A binder for this site on an actinomycete cyclase had to cover greasy side chains without stranding the polar groups around them. The largely helical surface mixed phenylalanines with small alanines and glycines, alongside charged residues and a stretch bearing serine, threonine and asparagine.

The target sequence, possibly one domain of the protein: MPTLYIEHPVTDFATWKTAFDRFAGARADAGVRRHRVRRPVDDPAYVVVDLDFDDVAGAERFLGFLKSTVWGSPENAPALAGAPRTRILETAEDHQGSEPSTST

The starting design, a 93-residue minibinder that met the site with two helices: SLEEEEERLEREFREEMREFERNFRLTAEFMFEYMRRLREDPTPENEEQLEFIMAMFRRFLPNQARFYQQIENNFRRKRAEIRRRKREEEAAQ

Folding the sequences together gives this model.
Amino acid sequence: MPTLYIEHPVTDFATWKTAFDRFAGARADAGVRRHRVRRPVDDPAYVVVDLDFDDVAGAERFLGFLKSTVWGSPENAPALAGAPRTRILETAEDHQGSEPSTST
Amino acid sequence: SLEEEEERLEREFREEMREFERNFRLTAEFMFEYMRRLREDPTPENEEQLEFIMAMFRRFLPNQARFYQQIENNFRRKRAEIRRRKREEEAAQ
């Protein structure tokens, strides 16, 4: 399951998150199965996002949409504070640690 | 050489235009399909989303036209510079 990896600085997280949430329907329609939003522990004005897709073509299409319509518009990306860095990643290993065993 | 520089510039321009056309087509297709699906299920949330994506579409077209013109203008400017340098080399023989 490929992942569109995105990171960039933001002016503030709350403004970014409000704008990010407006695209929930667009993400679902684009085939995003799961997303994760993370922040560096030492930089509250920065975001790291993973978007998981069924295939690479879907990830490429959505990245194109973000570049051409979202990140180029202050109205759609009001908190964007620097150029996004992106990669489309394949999963090489996905292992869940089994210790300690907590069964509940 | 200046001939090699011009050939490289022309290849880069063709590649940049192919990429522009691909991204434009894929983005427009995505937006049309999303708008269509929102219309098929007109909940209050989907109606709000439809207005949102329609506003994005209205801005998308002129923005793409401007970007296309920038690509073409950059190419013409760089090619003119190479051709000017070629004339200078010929005059210096």

All structures and mutation effects described here were computed, and none was measured in an experiment. Each round mutated the best binder so far, called the baseline, and was judged against it.

## Round 1: Position 30

Leucine went in place of Phe30, whose ring reached from the binder's first helix to the target's Ala26, Ala30, Phe62 and Phe65. The result was a predicted loss, and the variant could not be placed reliably on the target. Leucine kept the hydrophobic character but probably lacked the breadth to fill this space.

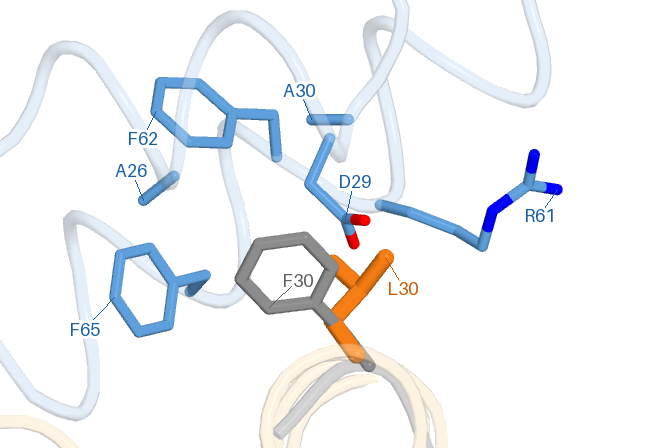
Leucine (orange) in place of Phe30 (gray), overlaid on the baseline pose, with target residues including Ala26, Phe62 and Phe65 in blue. Dashes in these pictures mark polar contacts in a single prediction; the description keeps to bonds found in a majority of the models.

## Round 2: Positions 30, 53 and 56

This round put tyrosine in place of Phe30, histidine in place of Ile53 and glutamine in place of Met56. All three originals touched the target's Phe65, and the methionine also reached its Phe23, Thr69 and Asn76. A predicted loss followed, with no dependable binding arrangement. Added polarity around the target's aromatic rings may have hurt, although no single mutation could be blamed.

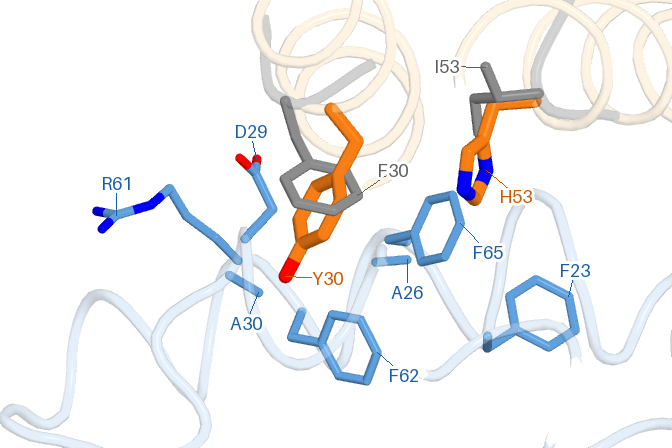
Tyrosine in place of Phe30 and histidine in place of Ile53, overlaid on the baseline pose near the target's Phe23, Phe62 and Phe65.

## Round 3: Positions 22 and 30

Leucine in place of Phe30 returned, joined by glutamine in place of the binder's Arg22, which had formed a salt bridge with the target's Glu60. The predicted loss was large, and the binder's position became uncertain. Since leucine alone had cost less, removing the charge pair probably added to the damage.

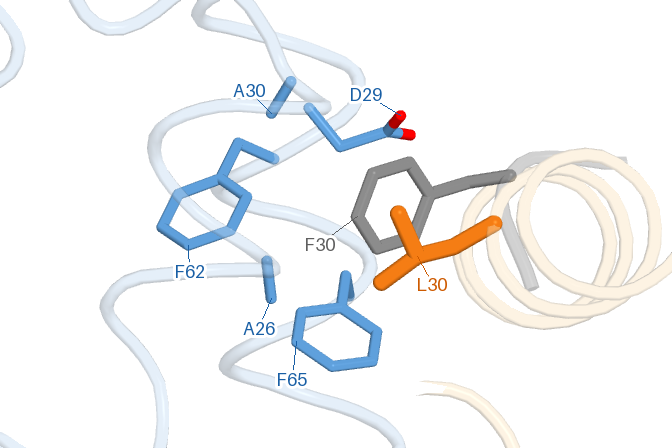
Leucine in place of Phe30, overlaid on the baseline pose beside the target's Ala26, Ala30, Phe62 and Phe65.

## Round 4: Position 52

Tyrosine was tried in place of Phe52, a second-helix residue lying against the target's Arg22 and Phe23. It brought a predicted loss and left the docking unresolved. The only addition was a hydroxyl, which may have been crowded or short of a hydrogen-bond partner.

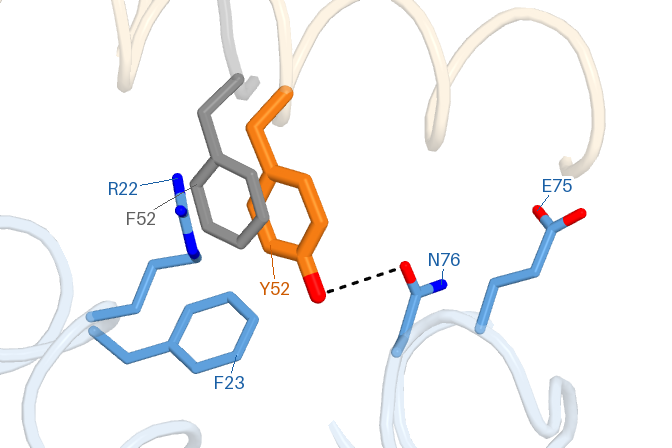
Tyrosine in place of Phe52, near the target's Arg22, Phe23, Glu75 and Asn76.

## Round 5: Position 34

Asparagine went in place of Tyr34, which had covered the target's Gly25, Ala26 and Asp29 and hydrogen-bonded to the backbone of that alanine. This produced a large predicted loss, without a trustworthy model of the complex. Glycine and alanine leave a helix surface open to a flat ring, and asparagine was probably too short to supply either the cover or the bond.

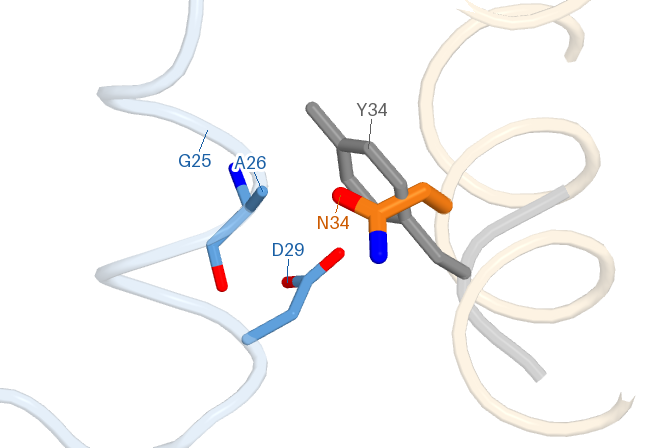
Asparagine in place of Tyr34, facing the target's Gly25, Ala26 and Asp29.

## Round 6: Position 31

Glutamine in place of Met31 altered a side chain that rested on the target's Phe65. The outcome was a predicted loss, and no clear pose emerged. The two side chains are similar in length, so the likely problem was a polar amide where the target's ring favored a greasy neighbor.

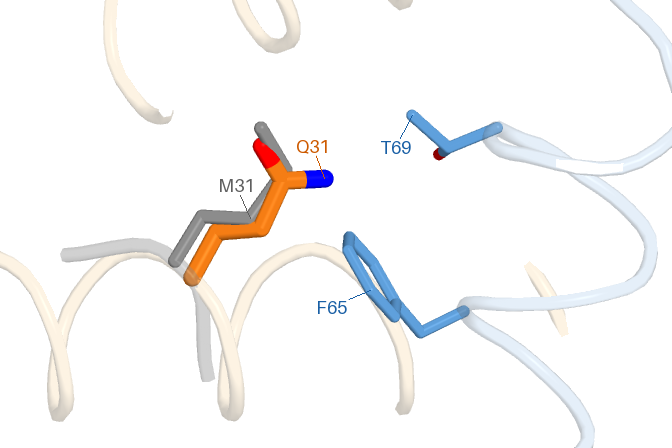
Glutamine in place of Met31, beside the target's Phe65 and Thr69.

## Round 7: Position 52

Alanine was put in place of Phe52, the partner of the target's Arg22 and Phe23. A large predicted loss resulted, with the binding geometry in doubt. Alanine fared worse than tyrosine had, suggesting that the ring's bulk mattered and that it served best without a hydroxyl.

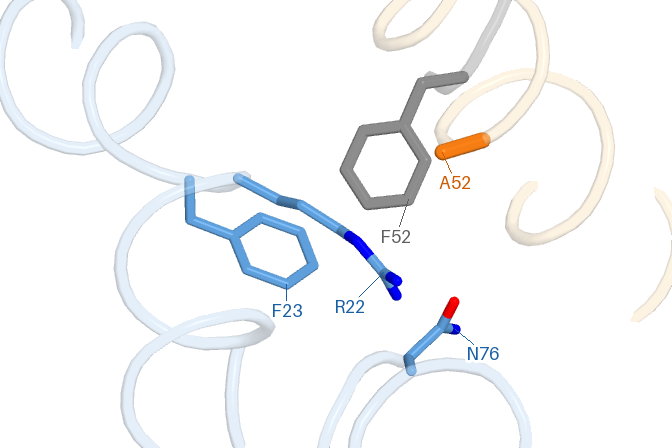
Alanine in place of Phe52, near the target's Arg22, Phe23 and Asn76.

## Round 8: Positions 56 and 67

Serine in place of Met56 came with asparagine in place of Phe67. The methionine had touched the target's Phe23, Phe65, Thr69 and Asn76, while the phenylalanine had no lasting contact. Together they gave a predicted gain, and both entered the baseline.

Ser56 hydrogen-bonded to the target's Asn76. The binder's Arg59 also gained a hydrogen bond to that residue and settled against the target's Glu75. These polar contacts may have outweighed the methionine's packing, but neither mutation was tested alone.

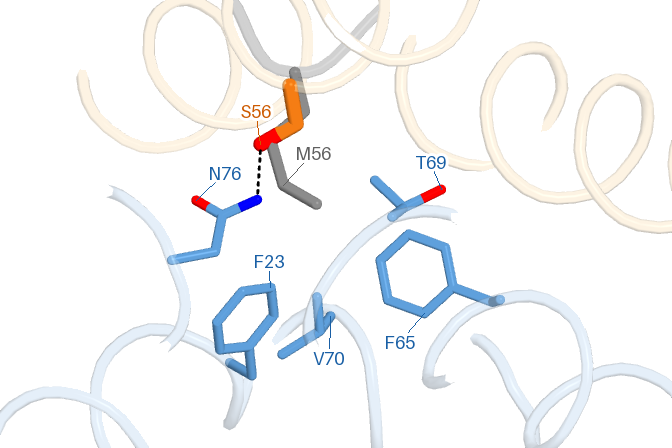
Serine in place of Met56, among the target's Phe23, Phe65, Thr69 and Asn76.

## Round 9: Position 78

Phenylalanine went in place of Lys78, a second-helix residue with no persistent target contact. The variant showed a large predicted loss and could not be docked with confidence. The contacts offered no explanation.

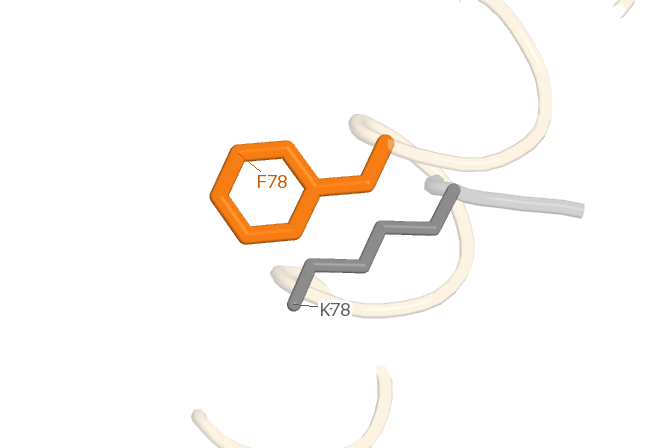
Phenylalanine in place of Lys78, with no target residue close enough to draw.

## Round 10: Position 27

Serine in place of Thr27 removed a methyl group from a first-helix residue that leaned on the target's Phe65. The predicted gain was large, and serine was carried forward.

Ser27 kept that contact and hydrogen-bonded to the target's Thr69. Along the same helix, the binder's Glu19 gained a salt bridge to the target's Lys67, and the binder's Asn23 met the target's Gly64 and Lys67. The binder's Phe60 eased away from the target's Ser68. The smaller side chain may have let the first helix seat more closely while retaining a useful hydroxyl.

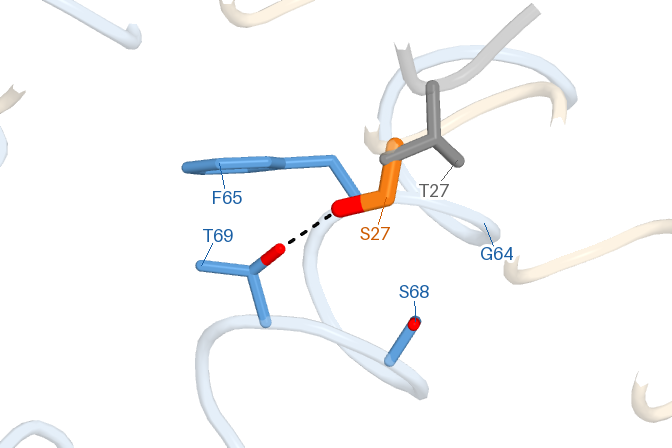
Serine in place of Thr27, facing the target's Gly64, Phe65, Ser68 and Thr69.

## Round 11: Position 78

Phenylalanine in place of Lys78, still away from the interface, was tried on the new baseline. It registered a predicted loss. The ring found no target partner, but the binder's Asn63 and Gln64 lost hydrogen bonds to the target's Ser73 and Ser68, while other contacts formed with its Ser68 and Thr69. How a distant mutation would cause this was unclear.

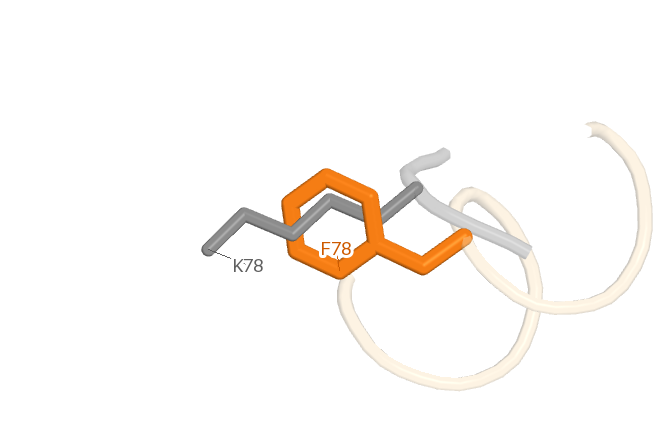
Phenylalanine in place of Lys78, with no target residue in drawing range.

## Round 12: Positions 52, 56 and 60

The second helix received glutamine in place of Phe52, threonine in place of Ser56 and tyrosine in place of Phe60. Respectively, the old residues had pressed against the target's Arg22 and Phe23, bonded to its Asn76, and grazed its Ser68 and Thr69. The combination suffered a large predicted loss.

Gln52 and Thr56 made only glancing contacts. Tyr60 lay against the target's Thr69 and hydrogen-bonded to its Ser68, whose backbone lost a bond from the binder's Gln64. Removal of the ring at position 52 was a plausible contributor, given round 7.

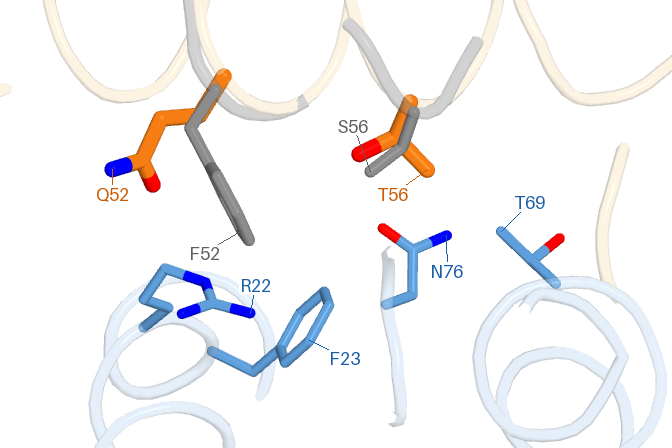
Glutamine in place of Phe52 and threonine in place of Ser56, near the target's Arg22, Phe23, Thr69 and Asn76.

## Round 13: Positions 49 and 78

Glutamate in place of Gln49, which brushed the target's Arg22, Gly25 and Ala26, accompanied phenylalanine in place of the remote Lys78. This pairing ended in a predicted loss. Glu49 made the same faint contacts and no salt bridge. The binder's Phe60 gained packing, but contacts with the target's Asp29, Gly72 and Ser73 were lost. Phe78 alone had already set this baseline back, so glutamate's share was uncertain.

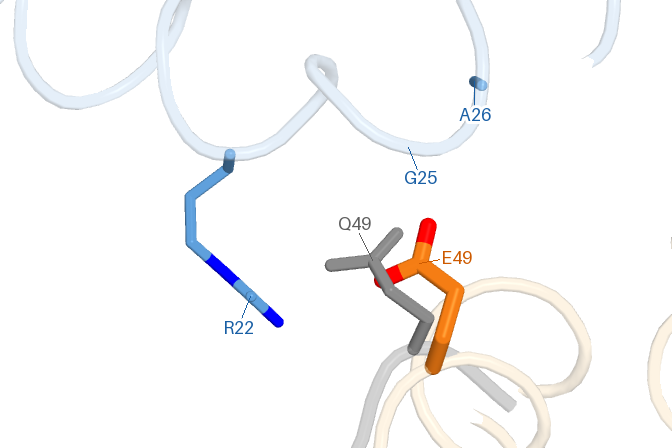
Glutamate in place of Gln49, beside the target's Arg22, Gly25 and Ala26.

## Round 14: Position 47

Arginine in place of Glu47 reversed a charge at a position with no regular target partner. The prediction was essentially unchanged, and the baseline stood. Arginine found no partner either, which probably explained the indifference.

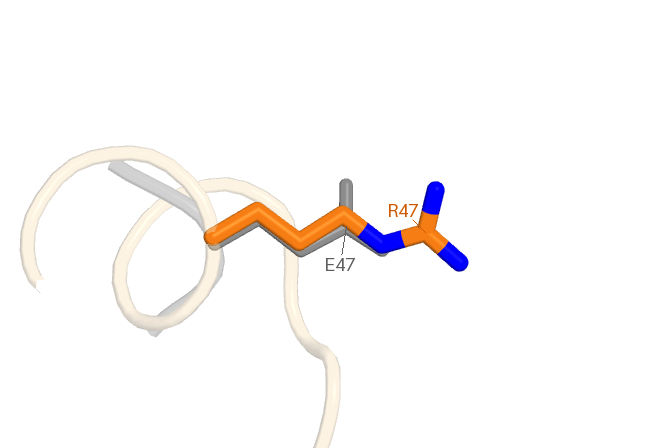
Arginine in place of Glu47, with no target residue near enough to show.

## Round 15: Positions 23 and 59

Glutamine went in place of Asn23, which touched the target's Gly64 and Lys67, and threonine in place of Arg59, which paired with the target's Glu75 and bonded to its Asn76. A large predicted loss came with an unreliable pose. Threonine could not replace the salt bridge, and the longer glutamine may have crowded the first helix's approach, but their effects could not be separated.

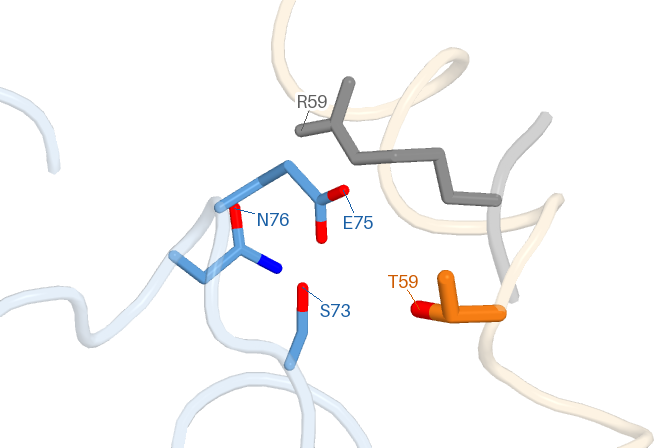
Threonine in place of Arg59, near the target's Ser73, Glu75 and Asn76.

## Round 16: Positions 23, 53 and 60

Glutamine in place of Asn23 was combined with tryptophan in place of Ile53 and tyrosine in place of Phe60. The originals had met the target's Gly64 and Lys67, its Phe65, and, lightly, its Ser68 and Thr69. The predicted loss was again large, and no convincing complex was modelled. Every side chain grew, so crowding was a reasonable guess.

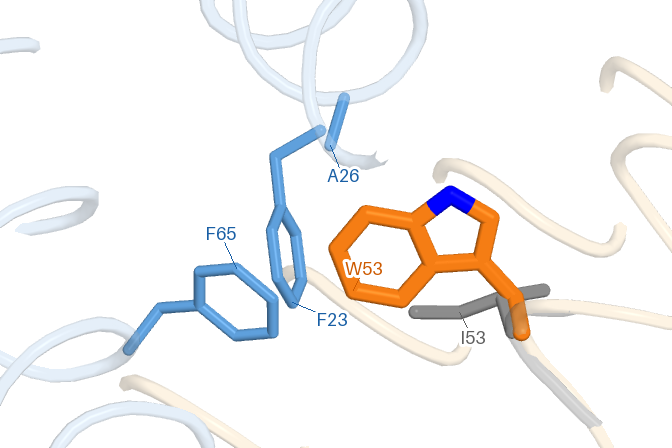
Tryptophan in place of Ile53, overlaid on the baseline pose near the target's Phe23, Ala26 and Phe65.

## Round 17: Positions 19, 26 and 52

This variant carried alanine in place of Glu19, phenylalanine in place of Leu26 and tyrosine in place of Phe52. The glutamate had paired with the target's Lys67, the leucine had lain on its Arg61 and Gly64, and the ring on its Arg22 and Phe23. These changes led to a large predicted loss and uncertain placement. Tyr52 had been unfavorable alone, and a missing salt bridge or extra bulk at position 26 may have compounded it.

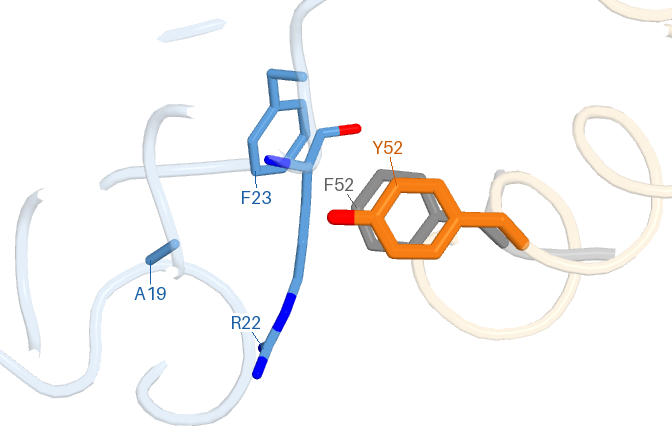
Tyrosine in place of Phe52, overlaid on the baseline pose beside the target's Ala19, Arg22 and Phe23.

## Round 18: Positions 12, 56 and 60

Aspartate went in place of Glu12, glutamine in place of Ser56 and alanine in place of Phe60. The glutamate had no stable contact, the serine bonded to the target's Asn76, and the ring skimmed its Ser68 and Thr69. The set earned a predicted gain, and all three mutations were kept.

Gln56 packed against the target's Phe23 and Asn76, hydrogen-bonding to the latter through both its side chain and its backbone. Ala60 sat on the target's Thr69, and Asp12 stayed out of contact. The binder's Arg59 lost its salt bridge, while its Arg37 and Ile53 lost packing. Gln56 had also appeared in the round 2 loss, with different companions. Here, alanine one helical turn away may have made room for it, though no variant isolated that effect.

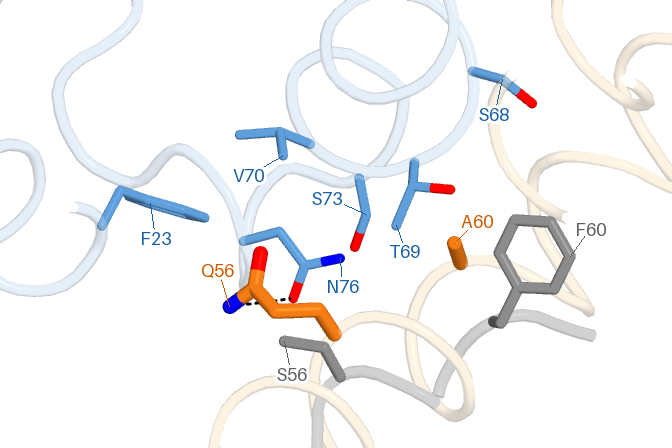
Glutamine in place of Ser56 and alanine in place of Phe60, near the target's Phe23, Ser68, Thr69 and Asn76.

## Round 19: Position 78

Phenylalanine again went in place of Lys78, which still lacked a target partner. This time there was no appreciable predicted gain or loss, so lysine stayed. Phe78 remained out of contact, and the binder's Asn63 let go of the target's Ser73. The contacts did not explain why this mutation's effect varied between baselines.

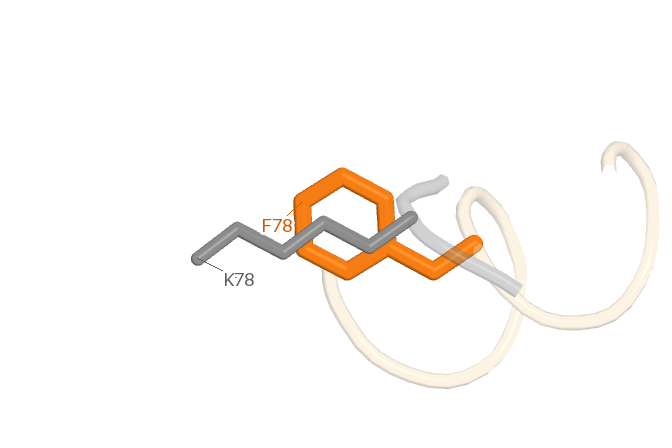
Phenylalanine in place of Lys78, with the target too distant to draw.

## What the predictions favored

The best design came from round 18 and represented a large predicted gain over the start, with a confidently modelled interface. Its new residues were Asp12, Ser27, Gln56, Ala60 and Asn67.

Its sequence: SLEEEEERLERDFREEMREFERNFRLSAEFMFEYMRRLREDPTPENEEQLEFIMAQFRRALPNQARNYQQIENNFRRKRAEIRRRKREEEAAQ

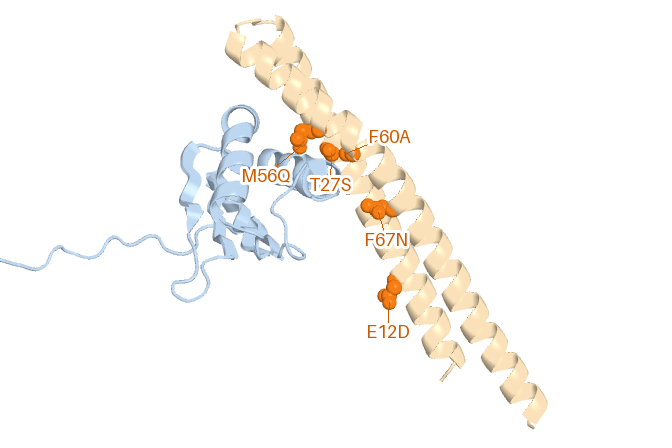
The final complex, with the target pale blue, the binder pale orange and side chains that differed from the start as orange spheres.

At the center of the site, the predictions favored broad, mostly nonpolar side chains. The binder's Phe30 and Met31 covered the target's Phe65, its Phe52 met the target's Arg22 and Phe23, and its Tyr34 lay over the target's Gly25 and Ala26. Beside them, a small hydroxyl-bearing serine at binder position 27 gave the only predicted gain traceable to one mutation.

Around that center, the favored design matched the target's polar groups. The binder's Glu19, Arg22 and Arg37 formed salt bridges with the target's Lys67, Glu60 and Asp29, respectively. Amides at binder positions 56, 63 and 64 hydrogen-bonded to the target's Asn76, Ser73 and Ser68, with the binder's long Arg59 and small Ala60 packed alongside.

The predictions argued against shrinking the rings at binder positions 30, 34 and 52, adding polarity at 31 or 52, and putting phenylalanine at 78, which never helped. Extra bulk at 23, 26 or 53 and removal of the charges at 19, 22 or 59 also looked unfavorable, although those changes were tested only in combinations.